User: I have a 69-residue minibinder against a STAS/SEC14 domain-containing protein from Actinomycetota.

Target sequence: MAVEVETVGPAQLEWDTGQRRGVLRFVEHGRGGRVEAERLVRRLQGWVGDSAVPYDFLVDCSEIVDVDASWRAIWGEHFRADRDHATLAWFNANPRIQLIVLMFIKGTGVTGQAFATEDEARDWLSGQRVPS

Starting design: SKKRKEIIEEIEDLIELAIELMAEFAEKYLGEGDDDDDEEEIMEKILKFYSDVLKALLKLIKQILKKLQ

A model of the two together, with the target as the first chain:
Amino acid sequence: MAVEVETVGPAQLEWDTGQRRGVLRFVEHGRGGRVEAERLVRRLQGWVGDSAVPYDFLVDCSEIVDVDASWRAIWGEHFRADRDHATLAWFNANPRIQLIVLMFIKGTGVTGQAFATEDEARDWLSGQRVPS
Amino acid sequence: SKKRKEIIEEIEDLIELAIELMAEFAEKYLGEGDDDDDEEEIMEKILKFYSDVLKALLKLIKQILKKLQ
Repeated sequence: MAVEVETVGPAQLEWDTGQRRGVLRFVEHGRGGRVEAERLVRRLQGWVGDSAVPYDFLVDCSEIVDVDASWRAIWGEHFRADRDHATLAWFNANPRIQLIVLMFIKGTGVTGQAFATEDEARDWLSGQRVPS
Repeated sequence: SKKRKEIIEEIEDLIELAIELMAEFAEKYLGEGDDDDDEEEIMEKILKFYSDVLKALLKLIKQILKKLQ
């Protein structure tokens, strides 16, 4: 099963075609800005396609120091548009990123939640896919 | 102490971020508002957002302050 990868500066986006899951992480301690966000969003849109088929998106915040206003706006525009089909989970966020994530969810209306650990985030995403 | 100064700076930086996010939300909501939107309803949404930011900020500051223990 193919996993596609795009890396821009410190930011790396993986896409698991079979699971329809994007995973965003920083491969080095750093900050996210406009260039990284623009390129990664364009790539994600290509992988997701135009289908109404749901996908999820997992963010490993371990190495994310900060993300600037352009990064927030570019990802916000994307997930606001996809809010009915995307489900997001974040983990290992520092206090700045925790605040950004909370406000991101409120500003976009996307289904999402932050967690202390990777296992909690992944378990939650799995639960979102299983019909009651 | 050096540790105390670093924690105070972390809290100050977090407060500055909260203010920035509040301003971004207000600009977006006011600039993207529908002409038919009720001004009272728009203000209520902005005030609700500010309240949520302040509650989240307080919780995060308390977490940061625990580093002094």

How does it sit?

Advisor: Structures and binding outcomes here are all predicted, never measured. Two binder helices lie against a helical patch of the target. In the residue names that follow, numbers up to 64 belong to the binder and higher ones to the target.

On the first helix, Leu14, Leu17 and Leu21 cover a surface formed by the target's Arg96, Leu99, Ile100 and Met103. Asp13 makes a backbone hydrogen bond with Arg96, Glu20 and Glu24 form salt bridges with Arg72, and Lys28 lies near the like-charged Arg80. On the second, Phe49 and Val53 meet Met103, Lys48 and Asp52 sit by Lys106, and Leu60 and Ile64 reach Pro95.

Each trial is compared with the incumbent, the best design so far.

User: Does L17T hurt or help binding?

Advisor: It hurts badly, in the prediction. The binder's Leu17 rests on the target's Arg96, Leu99 and Ile100. Threonine hydrogen-bonds to Arg96 but loses the other two, and Glu20's salt bridge also goes. A short polar side chain probably covers this greasy spot poorly.

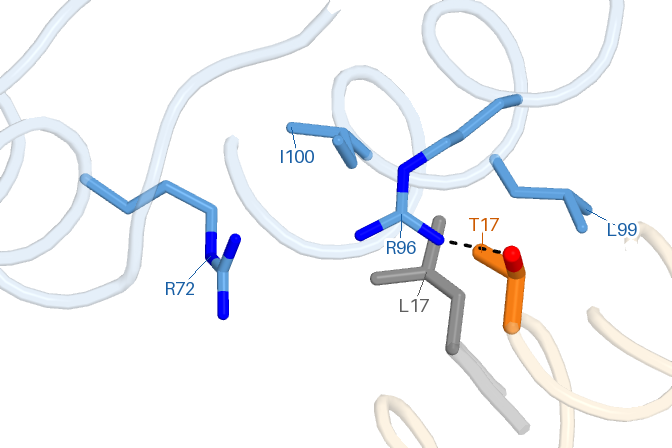
L17T beside the target's Arg96, Leu99 and Ile100, with the old side chain gray, the new one orange and target residues blue. In every panel, a dashed line is a polar contact in that particular model; the text follows the consensus of the predictions, so the two can differ.

User: If we swap in E10F+E20Q+K28Q+A56W, does the binder hold on any differently?

Advisor: Yes, its predicted hold weakens. Phe10 gains contact with the target's Pro95, Gln28 hydrogen-bonds to Arg80 and Gly107, and Trp56 spreads from Pro95 to Leu102. However, Gln20 gives up the Arg72 salt bridge and Val53 leaves Met103. Those losses may outweigh the gains.

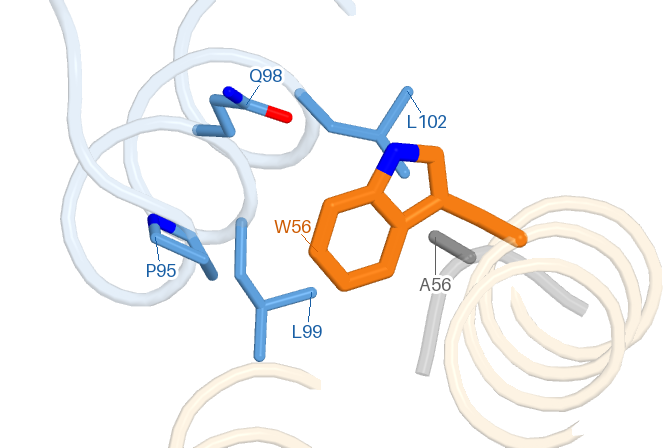
A56W with the target's Pro95, Gln98, Leu99 and Leu102.

User: With D13H+L17Y+L21Y+F49S, would binding get stronger?

Advisor: No, it is predicted to weaken sharply, and no reliable placement emerges. Bulky tyrosines replace two central leucines while serine removes the ring against the target's Met103 and Lys106. Any of these could disrupt the fit.

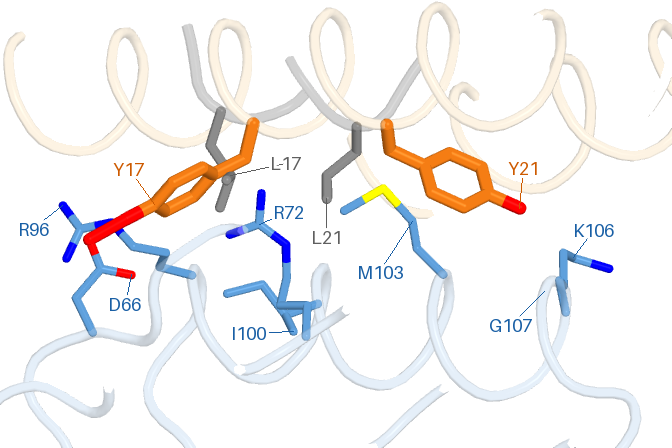
L17Y and L21Y near the target's Arg72, Arg96, Ile100 and Met103.

User: True or false: with E20V+E32D+I64F, the binder no longer binds as well as the incumbent.

Advisor: True, modelled binding is weaker. Valine cannot keep Glu20's salt bridge to the target's Arg72, and Leu17 slips off Leu99, both plausible costs. Phe64 meets Pro95 just as isoleucine does, and position 32 has no stable contact either way.

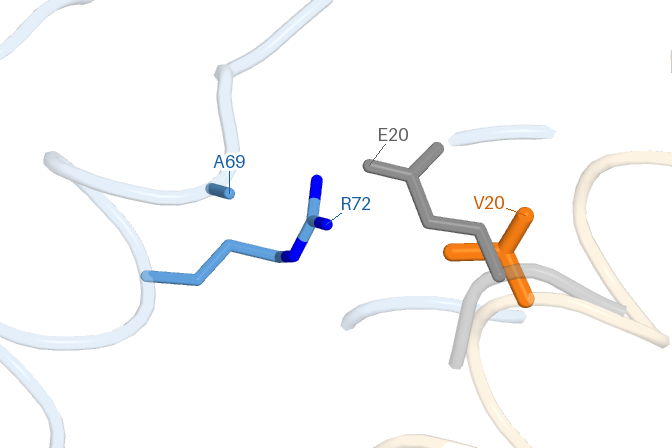
E20V beside the target's Ala69 and Arg72.

User: Would I regret ordering K28W?

Advisor: No, predicted binding improves, making this the incumbent. Lys28 puts a positive charge near the target's Arg80. Tryptophan instead lies against Arg80, Met103, Gly107 and Thr108, and the binder's Phe25 joins the interface. Relieving repulsion and adding a broad ring probably both help.

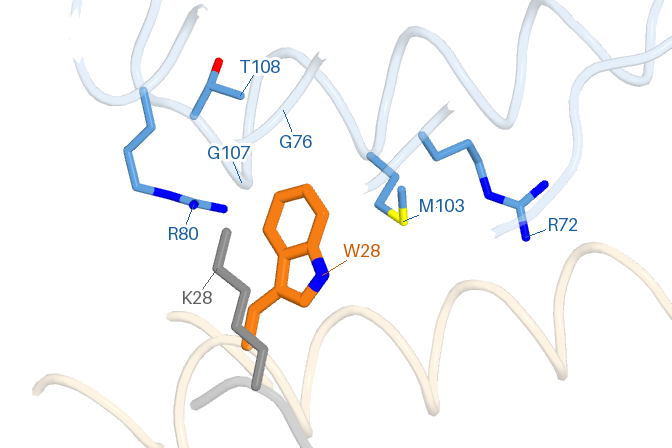
K28W with the target's Arg80, Met103, Gly107 and Thr108.

User: True or false: L17M+L21R+F49Y+A56S would cost some binding.

Advisor: True, the computed loss is large, and the binder's position becomes uncertain. Arg21 is my main suspect, since it puts a positive charge where leucine touches the target's Arg72, Leu99, Ile100 and Met103. The trial doesn't isolate it, though.

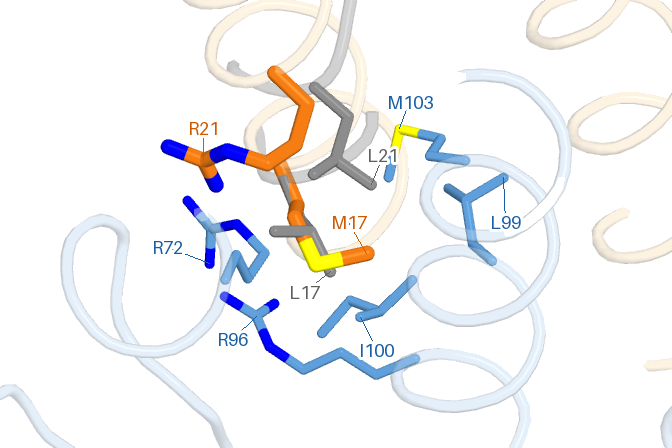
L17M and L21R near the target's Arg72, Leu99, Ile100 and Met103.

User: Does E20Q+E24H+D52N+V53I hurt or help?

Advisor: It is expected to hurt greatly. Glu20 and Glu24 lose their salt bridges to the target's Arg72, and Asp52 loses its own to Lys106. His24 still touches Met103 and Ile53 gains Leu102, but that apparently cannot make up for the lost charge pairing.

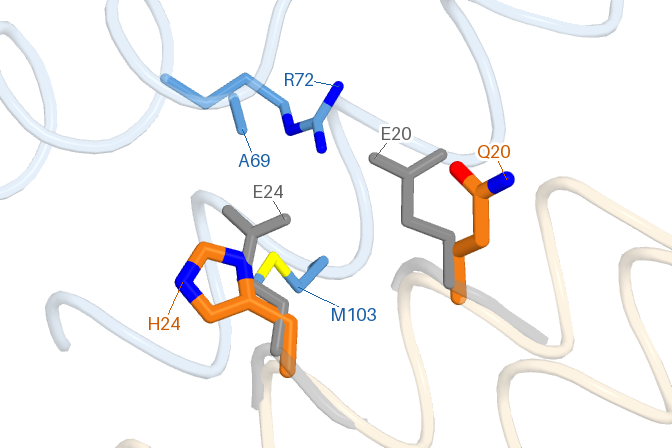
E24H and E20Q with the target's Ala69, Arg72 and Met103.

User: If we swap in just E24D, does the hold change?

Advisor: Yes, it is far weaker in the model. Aspartate keeps the salt bridge to the target's Arg72 but loses the incumbent's contact between Glu24 and Met103, and Phe49 comes off Leu102. Aspartate is one carbon shorter and less suited to helices, so reach and shape seem to matter alongside charge.

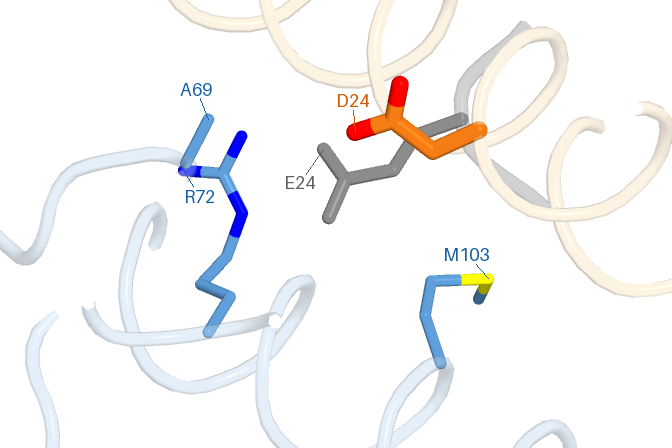
E24D beside the target's Arg72 and Met103.

User: Would E10Q+L17R+A18Y+L60A strengthen binding?

Advisor: No, predicted binding falls steeply, with no dependable arrangement of the pair. Arg17 would face the target's own Arg96, Tyr18 may crowd Leu99, and Ala60 removes most of a side chain lying on Pro95, Gln98 and Leu99.

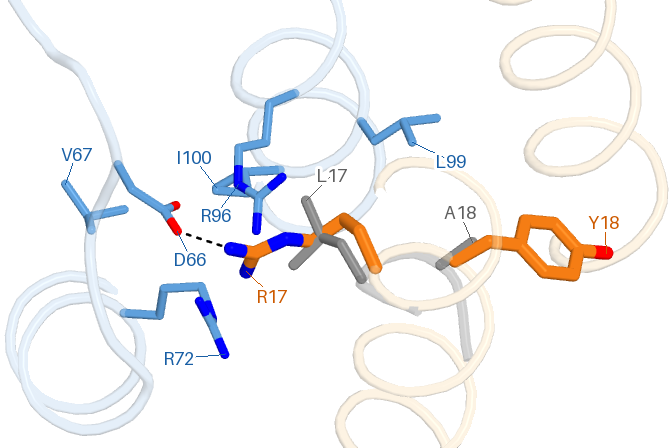
L17R and A18Y near the target's Arg96, Leu99 and Ile100.

User: True or false: L14K+L17I+A56F+L57A binds less well than the incumbent.

Advisor: True, far less well by prediction, and how it would dock is unclear. All four positions border the target's Leu99. Lys14 brings positive charge toward Arg96, while the rest reshape the hydrophobic face, so even the mild-looking L17I can't be judged separately.

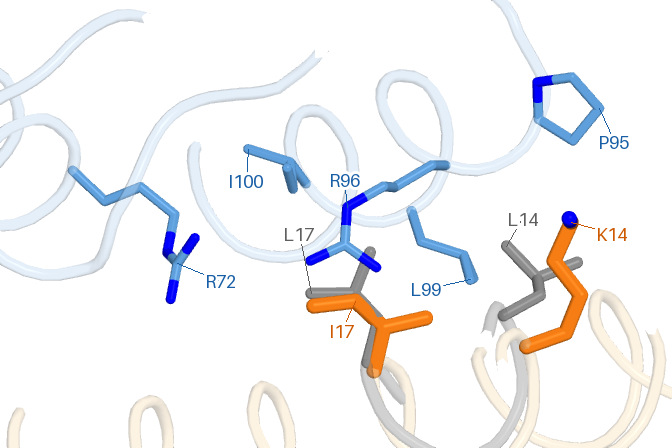
L17I and L14K with the target's Pro95, Arg96, Leu99 and Ile100.

User: Is E24K an order I'd regret?

Advisor: Probably, as predicted binding gets much worse. The salt bridge to the target's Arg72 becomes a meeting of like charges, and the Met103 contact disappears. Taken with E24D, this suggests that position 24 needs both glutamate's charge and its length.

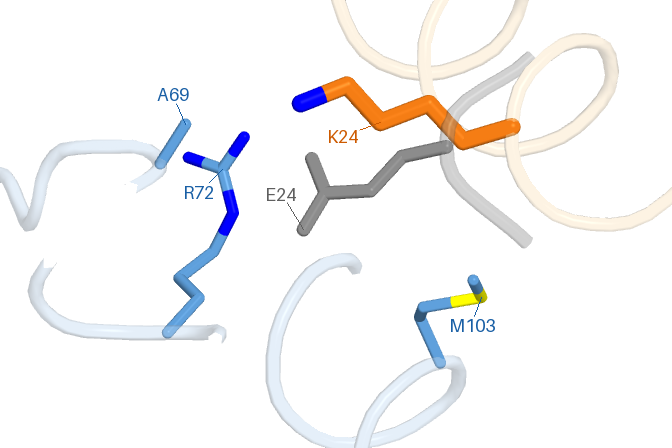
E24K beside the target's Arg72 and Met103.

User: True or false: L14Y+E20Q+L57I+L60I would give up some binding.

Advisor: True, the model shows a loss. Tyr14 keeps leucine's partners and Ile57 settles against the target's Leu99. But Gln20 forfeits the Arg72 salt bridge, Ile60 loses Gln98, and Leu17 leaves Ile100. The cost could be shared among these.

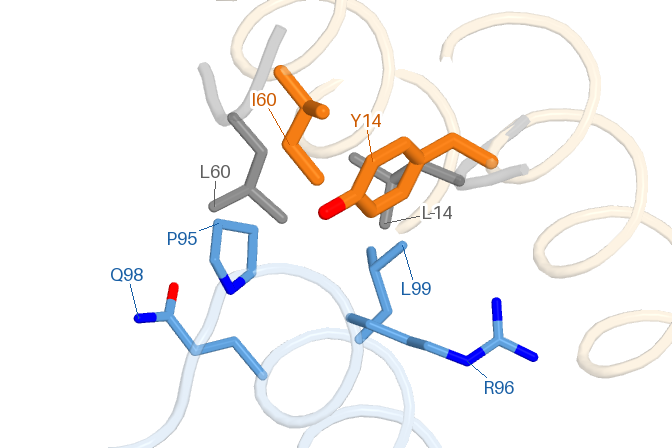
L14Y and L60I with the target's Pro95, Arg96, Gln98 and Leu99.

User: Does D13S+E44R+S51A+V53A hurt or help?

Advisor: It helps in the prediction and becomes the incumbent, keeping Trp28. Ser13 hydrogen-bonds to the target's Arg96, and Ala53 meets Met103 where valine only grazes Leu99 and Leu102. Phe49 gains Gly107 and Asp52 rests against Lys106, though Phe25 and Trp28 leave Met103. The smaller alanine may let the second helix settle closer. Positions 44 and 51 make no lasting target contact, and no one substitution can take the credit.

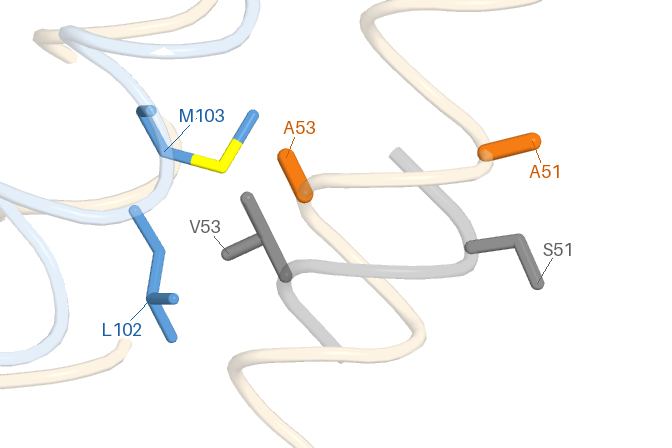
V53A and S51A, with the target's Leu102 and Met103.

User: If we swap in A18G+E20D+L21F+Q63N, does it hold on differently?

Advisor: Yes, it is predicted to lose some hold. Phe21 reaches the target's Phe104 but abandons Leu99, the shorter Asp20 loses Arg72, and Asn63 no longer brushes Gln98. Gly18 may also loosen the helix.

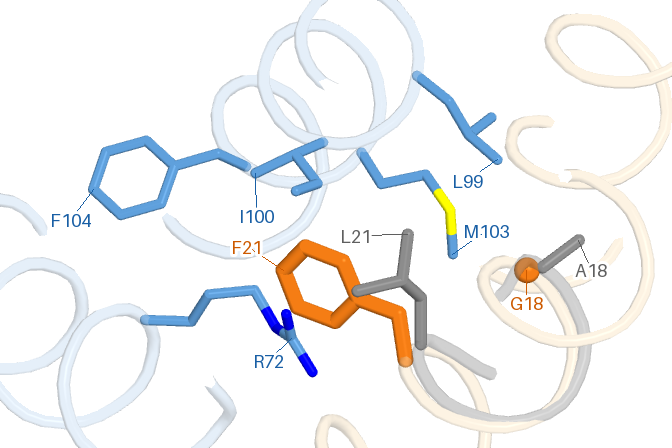
L21F and A18G near the target's Leu99, Ile100, Met103 and Phe104.

User: If the binder carried E10L+K59M+I64A, would binding get stronger?

Advisor: Yes, predicted binding strengthens, and all three carry into the new incumbent. Leu10 sits against the target's Pro95, which glutamate only skims, and Ser13 adds a backbone hydrogen bond with Arg96. Met59 brushes Leu102, while Ala64 gives up a marginal Pro95 contact. Hydrophobic cover for the proline ring is a plausible, though unisolated, cause.

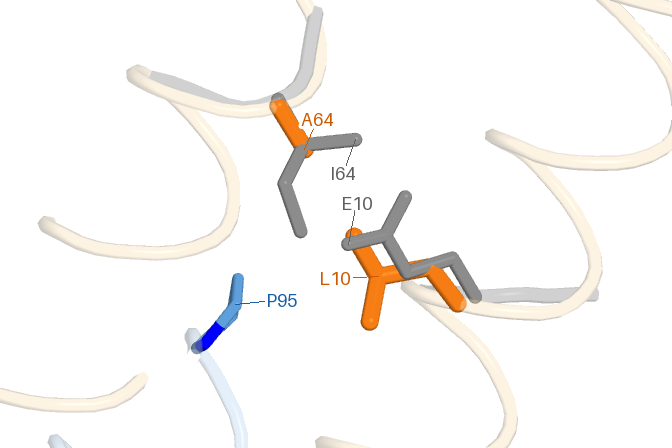
E10L and I64A around the target's Pro95.

User: True or false: A18L+F25Y+E32A+L60W falls short of the incumbent.

Advisor: True, by a wide computed margin. Trp60 meets the target's Pro95 instead of Gln98 and Leu99, Leu18 gains Leu99, Tyr25 keeps Gly107, and Ala32 stays clear. Crowding is possible, but the contacts don't explain so large a drop.

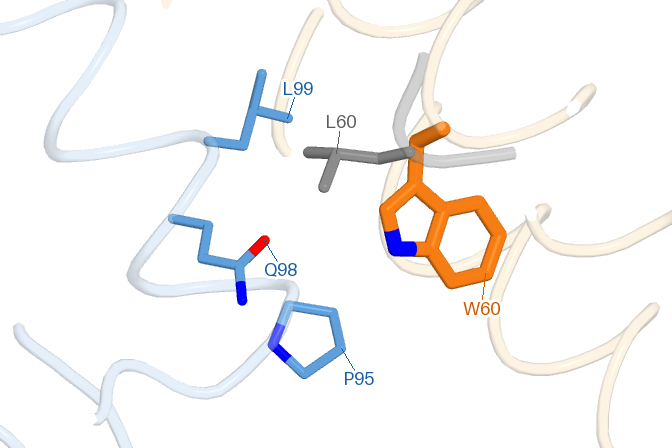
L60W with the target's Pro95, Gln98 and Leu99.

User: Would I regret ordering L21E+L57A+L60N+Q63H?

Advisor: Probably, since expected binding is much worse and no trustworthy complex forms. Leucines 21, 57 and 60 all border the target's Leu99. Charged, small or polar replacements likely spoil that hydrophobic seam, even though Glu21 could in principle pair with Arg72.

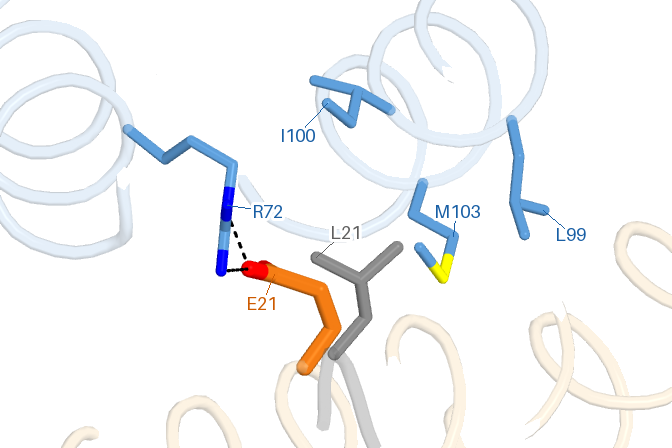
L21E near the target's Arg72, Leu99, Ile100 and Met103.

User: True or false: F49Y would cost some binding.

Advisor: False, predicted binding is about the same, so the incumbent keeps Phe49. Both rings lie against the target's Met103, Lys106 and Gly107. The added hydroxyl seems tolerated without contributing.

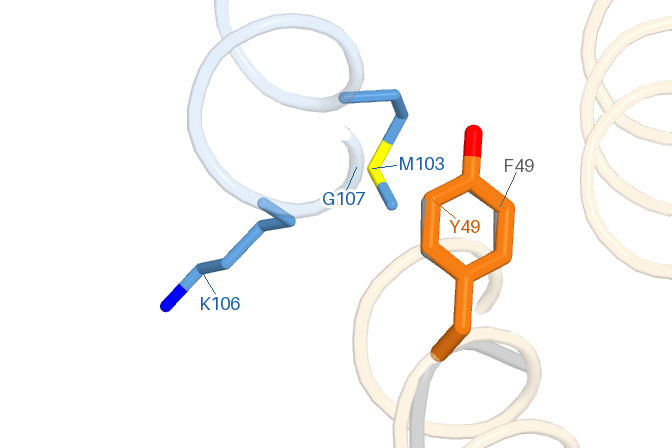
F49Y with the target's Met103, Lys106 and Gly107.

User: Does L17K+E24Y+A56M+L57N hurt or help?

Advisor: It hurts severely in the model, leaving the binding position unresolved. Lys17 would put positive charge beside the target's Arg96, and Tyr24 cannot form the Arg72 salt bridge. Both alter positions already shown to be sensitive, and Met56 and Asn57 also change the surface facing Leu99.

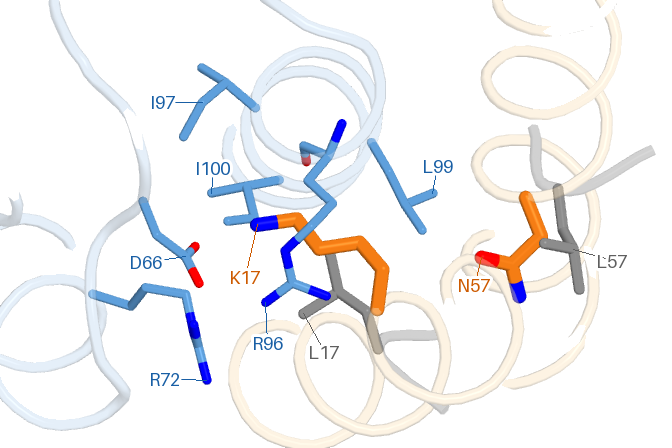
L17K and L57N, laid onto the incumbent's pose, near the target's Arg96, Leu99 and Ile100.

User: Which design comes out best?

Advisor: The one carrying E10L+D13S+K28W+E44R+S51A+V53A+K59M+I64A. Its predicted binding is far better than the starting design's, and its interface is modelled with confidence.

Final design: SKKRKEIIELIESLIELAIELMAEFAEWYLGEGDDDDDEEEIMRKILKFYADALKALLMLIKQALKKLQ

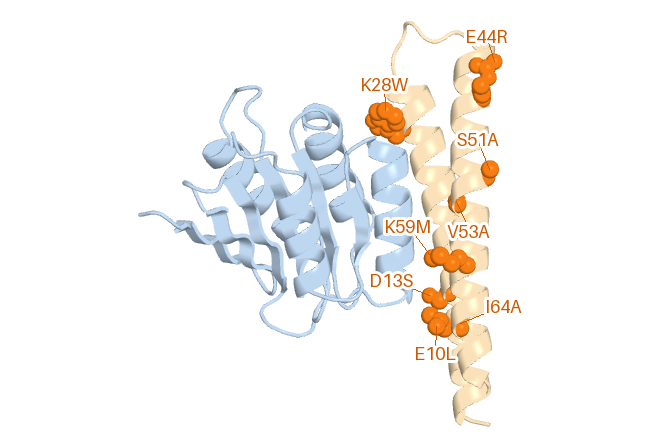
The whole final complex, with the target pale blue, the binder pale orange and side chains that differ from the start as orange spheres.

User: What does this target want from a binder?

Advisor: The predictions favor a leucine-rich center, with the binder's Leu14, Leu17, Leu21 and Leu60 covering the target's Pro95, Arg96, Leu99, Ile100 and Met103. Beside it, they favor glutamates at 20 and 24 facing Arg72. Single substitutions support Leu17 and Glu24 directly, while the case for the others rests on combined changes.

At the edges, they favor tryptophan at 28 against Arg80 and either phenylalanine or tyrosine at 49 over Met103, Lys106 and Gly107, with Asp52 near Lys106. Leu10 on Pro95, Ser13 bonding to Arg96 and a small Ala53 at Met103 are favored only as parts of groups.

They argue against positive charges facing the target's arginines, polar residues in the hydrophobic center, and shortening or neutralizing either glutamate. Extra bulk around Leu99 also appears only in designs predicted to bind less well, even when it adds contacts.